# Interface mutations in a minibinder against a Chloroflexota transposase IS200-like protein

A lone tryptophan, set in a strand beside helices rich in tyrosine, marked the site on the target, a transposase IS200-like domain-containing protein from Chloroflexota. The binder was a 63-residue minibinder that faced this site with two helices. All structures and effects described here came from comparing computed models, and none was measured.

Target sequence: MARRNISFLPNQYYHVYNRGANRADIFRNDKDYVFLLKQVKEHLEEYAITVIAYCLMSNHYHFLLRQNAEAKINDFMQKVFFIYSSSFNTIHNRSGTLFEGPFRAIWVDKTEYALHVCRYIHRNPLEAKMVIRPEQWHYSNYQEFIGMRNGTLVDRDFVNQHFASPKAYEDFVMNYVPPEKTQKVLRHYLFLD

Starting binder sequence: SEADRRRLEDLMQQLMQAVLRADALSDVMAANGDRSAESVAELKRISAEIDRLLAQIEEVLRR

A model of the two together, with the target as the first chain:
């Protein structure tokens, strides 16, 4: 099935992402977004996965995951996205592959880097010019990190362990001025081009 | 090709690690007002690494 260079290791962070085939939308309405998040939440415990951060855009997604135990991220992703793709095709009277290929993964080998990845994920709707403030996009967990929402999908301990307050995280996100080269890479990496 | 896909994944891993290193250093430099020759030289090294990786990624995508 998926062939990748990365071995998924316990207690490590992984940025996982994918895009719709031919850059097509993978979410057509609010019910699609909610259904995916429900499937993610329902399978976290079984696969020993913690969601640290996520953002669902109309034609792609990003998750920062922590694997809490044995190497199960591949099984988790396969289970959740098989259910989602099958439902999407049935509900929207569609056939064929929904995603352009196997999900992609970047190993994030330091907790410090995981903080920066959270910022990139939460800024995605801002960089895509879908909103002017990240909290205006409902399909990310930014609101949980700044204390505006109390969803149970994500690990609240992560942000509390690394930021003195919700305001500190908000400043970390909003005061970010990416270097020009970094911004070019992030646009390509985050599927904004 | 499968070989090209595996190469691209490896290059993307290296590229994102370089980007994360640059952002972390830049944030520390900004917070501390640090414009030391050592810090600037390190940013330049990371920038050159990013350039090399982008060129290799472009080469793979052309094939």
């Amino acid at each position: 099935m998926a062939r990748r260079n990365i071995s998924f290791l316990p207690n490590q962070y992984y940025h996982v992402y994918n895009r719709g085939a031919n850059r097509a939308d993978i979410f057509r309405n609010d019910k699609d977004y909610v259904f995916l998040l429900k499937q993610v939440k329902e399978h976290l415990e079984e696969y020993a996965i913690t969601v640290i951060a996520y953002c669902l855009m109309s034609n792609h997604y990003h998750f920062l995951l922590r694997q809490n135990a044995e190497a199960k991220i591949n099984d988790f992703m396969q289970k959740v996205f098989f259910i989602y793709s099958s439902s999407f095709n049935t509900i929207h009277n569609r056939s064929g592959t929904l995603f352009e290929g196997p999900f992609r993964a970047i190993w994030v080998d330091k907790t410090e880097y995981a903080l920066h990845v959270c910022r990139y994920i939460h800024r995605n709707p801002l960089e895509a010019k879908m909103v002017i403030r990240p909290e205006q996009w409902h399909y990310s967990n930014y609101q949980e990190f700044i204390g505006m929402r109390n969803g149970t999908l994500v690990d609240r301990d992560f942000v509390n362990q690394h930021f003195a307050s919700p305001k500190a995280y908000e400043d970390f996100v909003m005061n970010y001025v990416p270097p020009e080269k970094t911004q070019k890479v992030l646009r390509h990496y985050l599927f904004l081009d | 090709s499968e070989a090209d896909r595996r190469r691209l994944e490896d290059l993307m891993q290296q590229l994102m690690q370089a980007v994360l290193r640059a952002d972390a250093l830049s944030d520390v430099m900004a917070a501390n007002g640090d414009r030391s020759a050592e810090s600037v030289a390190e940013l330049k090294r990371i920038s050159a690494e990013i350039d090399r990786l982008l060129a290799q990624i472009e080469e793979v995508l052309r094939r």

In each round, a variant was compared with the working design, meaning the best binder up to that point. All mutations were in the binder.

## Polar contacts with target W107 and K181

In round 1, Q17F with S47R was flagged as probably looser in predicted binding than the starting design. Binder Q17, on helix 1, had hydrogen-bonded to the backbone of target W107, and binder S47, on helix 2, to target K181. The variant could not be placed reliably on the target. Phenylalanine cannot form glutamine's hydrogen bond, and arginine might repel the lysine, but the two effects could not be separated. Neither mutation was kept.

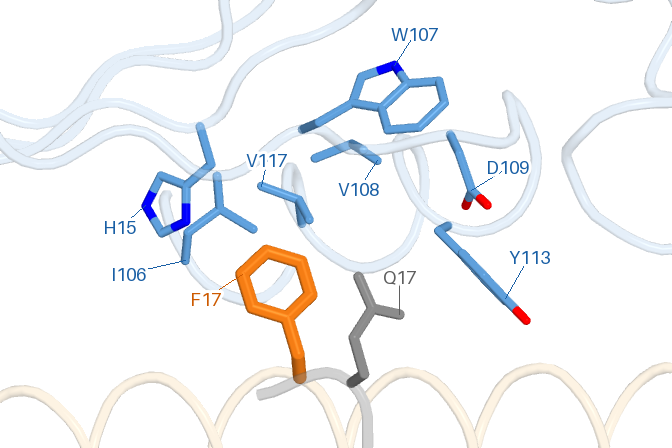
Q17F near target W107, D109 and Y113, with the old side chain in gray, the new one in orange and target residues in blue. Dashes in these pictures mark polar contacts in a single prediction; the text goes by what most predictions agree on, which may be fewer bonds.

Under Q13I, in round 2, predicted binding was worse. Binder Q13 had rested against target I106 and W107 and hydrogen-bonded to the W107 backbone, whereas isoleucine reached only I106. Binder E2 and R6 also lost their polar links to target R3 and N5. A short, β-branched side chain may have fitted this helical position poorly, and glutamine was retained.

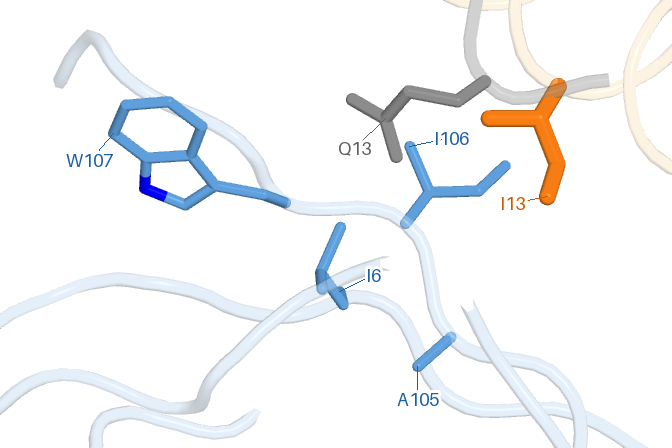
Q13I beside target A105, I106 and W107.

## The target's N-terminal loop

For R5E, in round 3, the predicted outcome was a gain of affinity. Binder R5 had hydrogen-bonded to the backbone of target R3, but in doing so had brought like charges together. Glutamate only grazed target N5, while farther away binder L54 gained contact with target Y189 and binder M16 lost it. Relief of charge repulsion was a plausible reason for the gain. R5E entered the working design.

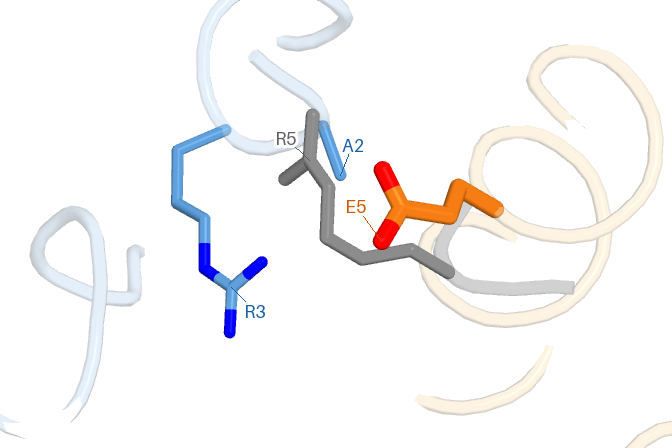
R5E beside target A2 and R3.

## The surface between target I106 and Y189

In round 4, the modelled interaction between the target and the M16R variant suffered greatly. Binder M16 had lain against target I106 and L190, both aliphatic. The variant gave no dependable bound arrangement, so its contacts were unknown. The likely difficulty was the cost of burying a charged group on a nonpolar surface that had suited a flexible, uncharged chain. Methionine stayed.

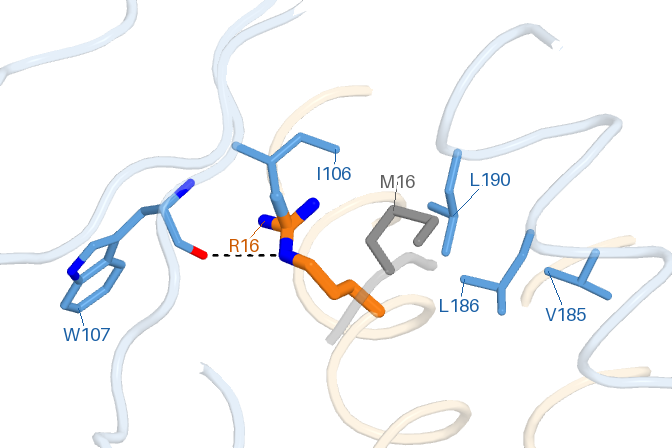
M16R among target I106, V185, L186 and L190.

Round 5 tested I57Y, which could be called a winner by a wide margin for predicted binding. On helix 2, binder I57 had scarcely reached target Y189, whereas tyrosine lay against target H188. Binder M12 also gained contact with target H188, binder M16 met target Y120, and binder D10 formed a salt bridge with target R4, although some packing was lost elsewhere. The longer aromatic side chain appeared to span a gap that isoleucine had left open. I57Y was carried forward.

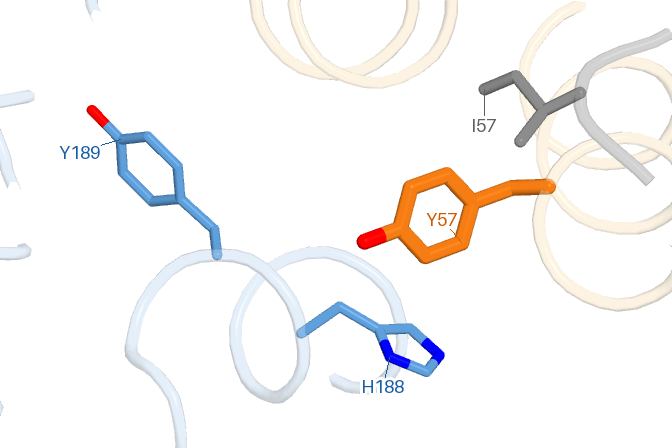
I57Y beside target H188 and Y189.

In round 6, M12V was flagged as probably much looser in computed binding than the working design. Binder M12 had packed against the rings of target H188 and Y189, but valine only brushed target Y17 and I106. The salt bridge from binder E5 to target R3, present in the working design by this stage, disappeared, as did a hydrogen bond from binder E58 to target H188. Valine was presumably too short to reach the rings, and it was not adopted.

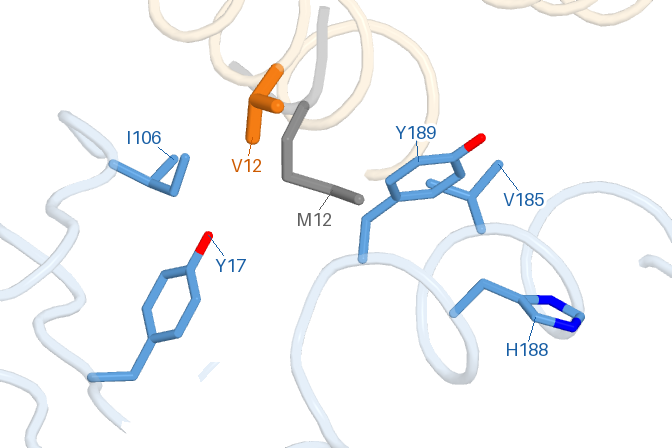
M12V with target Y17, I106, H188 and Y189.

## The strand around target W107

Under Q17Y, in round 7, predicted binding was essentially unaffected. The hydrogen bond from binder Q17 to the target W107 backbone gave way to glancing contacts with target W107, D109 and Y113. Binder Q13 lost its own bond to that backbone, and binder D10 its salt bridge with target R4. These links therefore seemed dispensable here, which cautioned against blaming round 1 on the loss of glutamine alone. The working design kept Q17.

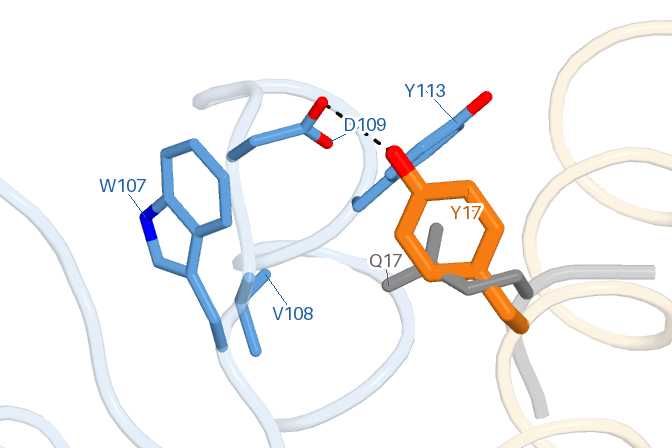
Q17Y beside target W107, V108, D109 and Y113.

For Q13F, in round 8, the prediction was no appreciable change in affinity. Phenylalanine preserved the packing of binder Q13 against target R4 and I106, although neither binder position 13 nor Q17 now bonded to the target W107 backbone. A missing hydrogen bond was thus an insufficient explanation for round 2, where side-chain shape or the earlier sequence background may have mattered. Q13F was set aside.

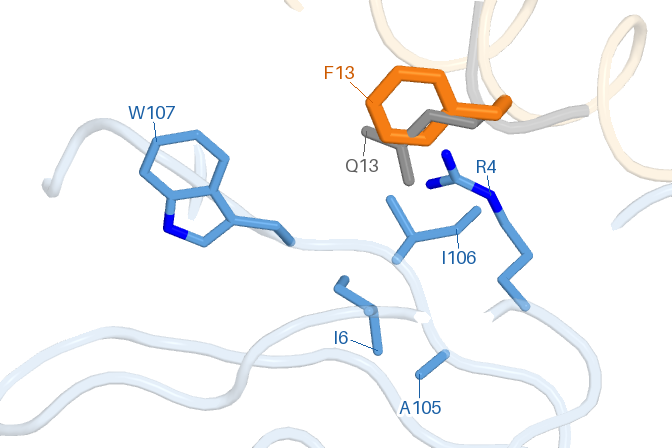
Q13F beside target R4, I106 and W107.

## The helical face around target H116 and Y120

In round 9, the computed interaction between the target and the V19G variant suffered severely. Binder V19 had nestled among target Y120, T182 and V185, whereas glycine made only marginal contact with Y120 and T182. Binder M16 also lost touch with target L186. Removing the side chain probably left a cavity, and glycine may also have destabilized helix 1. Valine was retained.

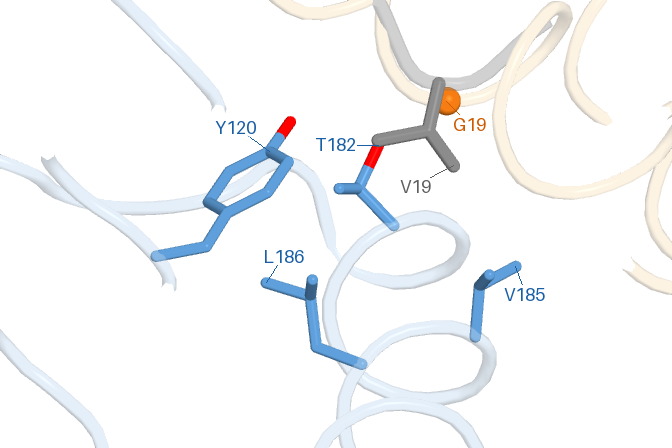
V19G among target Y120, T182, V185 and L186.

Round 10 combined A24H and D27F, and the pair counted as a winner for predicted binding. Binder A24 had touched only target Y113, while histidine reached target E112, Y113 and H116 and hydrogen-bonded to H116. At binder position 27, phenylalanine stayed against target H116 and traded aspartate's salt bridge with target R119 for contact with target F172. The rings may have covered this face more fully, but neither mutation was tested alone. Both joined the working design.

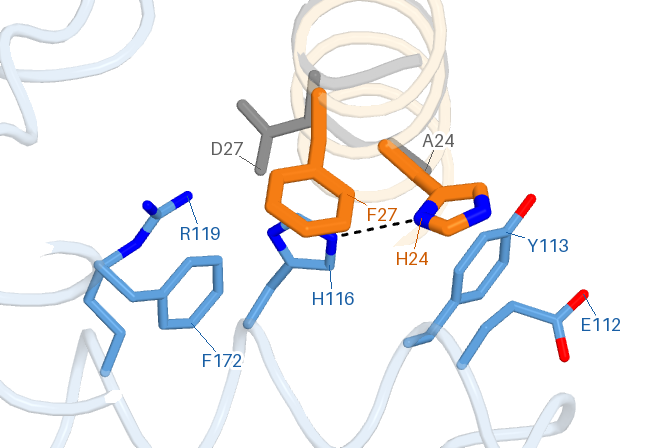
A24H and D27F with target E112, Y113, H116, R119 and F172.

In round 11, D23N was flagged as probably looser in modelled binding than the working design. Binder D23 had hydrogen-bonded to target Y120 and Y176 while lying against target H116 and Y176. Asparagine bonded to H116 and Y120 but no longer engaged Y176. Since the two side chains are nearly the same size, the result suggested that a carboxylate was the better partner for the tyrosine hydroxyls. Aspartate stayed.

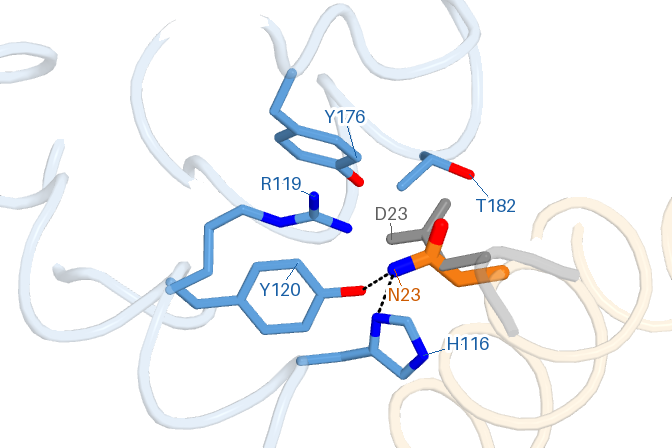
D23N among target H116, Y120 and Y176.

Under F27N, in round 12, expected binding was about the same. Asparagine kept the contact with target H116 but not that with target F172, and binder H24 lost both its packing and its hydrogen bond with H116. The advantage seen in round 10 therefore did not seem to require these contacts. It may have come from the remaining contacts of H24 or from removing the charge of D27. The working design kept F27.

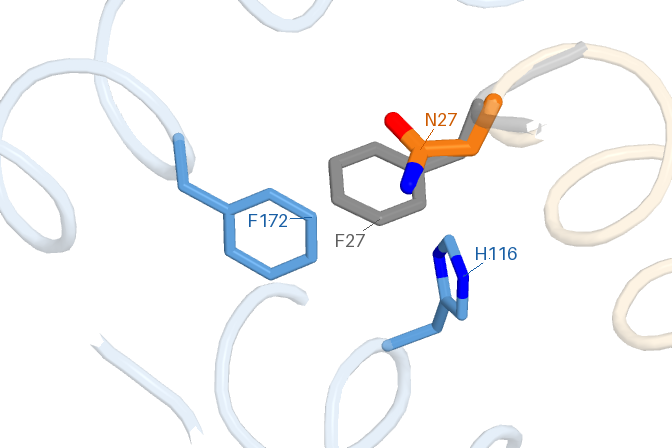
F27N beside target H116 and F172.

## Flanking contacts on both binder helices

For D51Q, in round 13, the predicted affinity was effectively unchanged. Binder D51, on helix 2, had formed a salt bridge with target K181, and glutamine simply leaned against the same lysine. Charge pairs near solvent often contribute little net energy, which could explain the tolerance. The mutation was not taken forward.

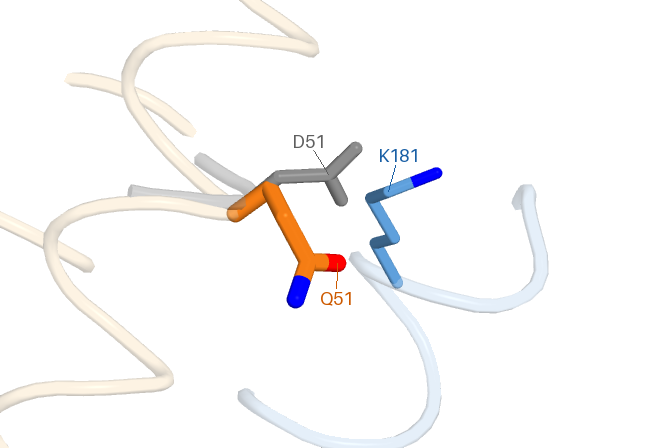
D51Q beside target K181.

In round 14, the modelled interaction between the target and the Q13H variant was largely unaffected. Histidine lacked glutamine's hydrogen bond to the target W107 backbone, but kept contact with target I106 and added target R4. It thus resembled phenylalanine, which had also reached R4 where isoleucine had not. Binder Q13 remained in place.

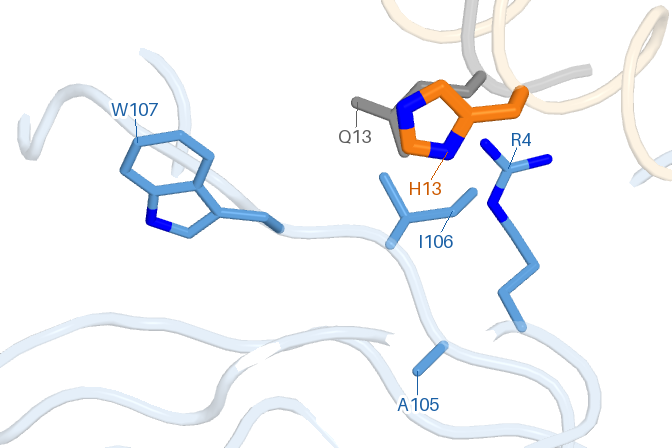
Q13H beside target R4, I106 and W107.

Round 15 tested E5D, which could be called neutral for predicted binding. Binder E5 had formed a salt bridge with target R3, whereas the shorter aspartate found no lasting partner, and binder E9 lost its bridge to R3 as well. This supported the inference that round 3 owed more to removing arginine than to creating a particular ion pair. Glutamate was kept.

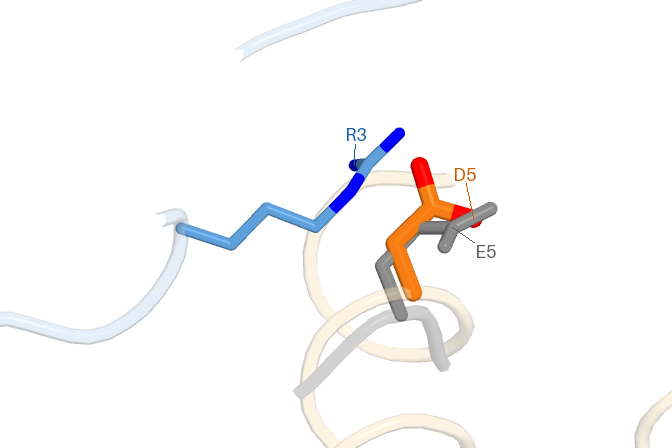
E5D beside target R3.

In round 16, L15M with F27V was flagged as probably indistinguishable from the working design in predicted affinity. Methionine lay against target V185 as binder L15 had, and valine kept the contact of binder F27 with target H116 while giving up target F172. This agreed with the tolerance of position 27 in round 12, although offsetting effects could not be excluded. Neither mutation was adopted.

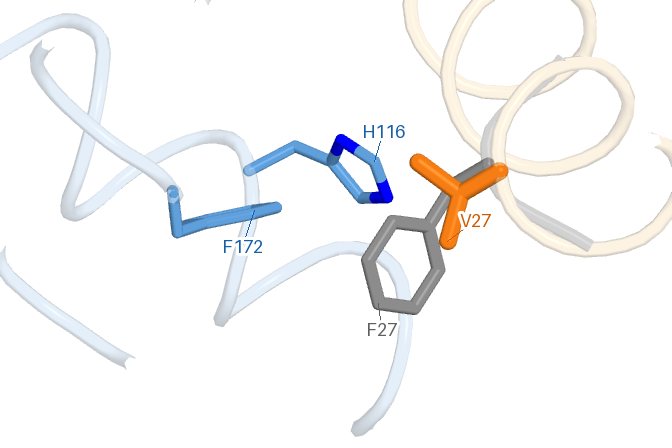
F27V beside target H116 and F172.

## The whole interface

The best design carried R5E, A24H, D27F and I57Y. It ranked far above the starting design in predicted binding, and its interface was modelled with confidence.

Final binder sequence: SEADERRLEDLMQQLMQAVLRADHLSFVMAANGDRSAESVAELKRISAEIDRLLAQYEEVLRR

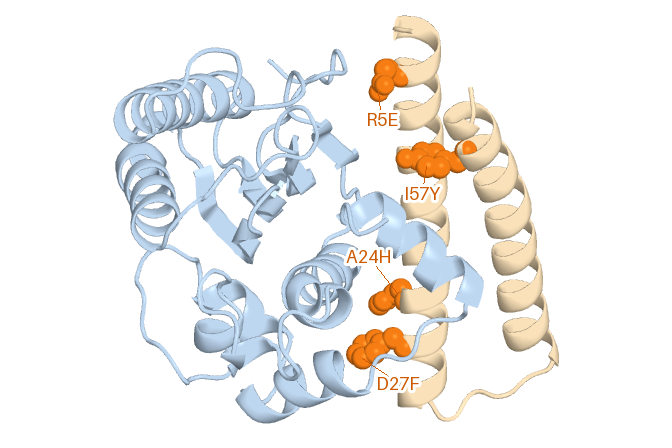
The final complex, with the target in pale blue, the binder in pale orange and side chains that differ from the start as orange spheres.

The predictions favored a nonpolar core on binder helix 1, with M12 reaching target H188 and Y189, M16 lying among target I106, Y120, L186 and Y189, and V19 filling the space by target Y120, T182 and V185. Beside this core, they favored aspartate at binder position 23 for target Y120 and Y176, and tyrosine at binder position 57 against target H188. Histidine at position 24 was favored in combination with an uncharged residue at position 27, where phenylalanine, asparagine and valine (the last tested with L15M) fared similarly.

Other binder positions allowed more choice. Either acidic residue served at 5, glutamine or a phenylalanine or histidine ring at 13, glutamine or tyrosine at 17, and aspartate or glutamine at 51. The predictions weighed most heavily against shortening or charging the core, as in M12V, V19G and M16R. They also disfavored arginine at 5 next to target R3, isoleucine at 13, asparagine at 23, and the combination of Q17F and S47R.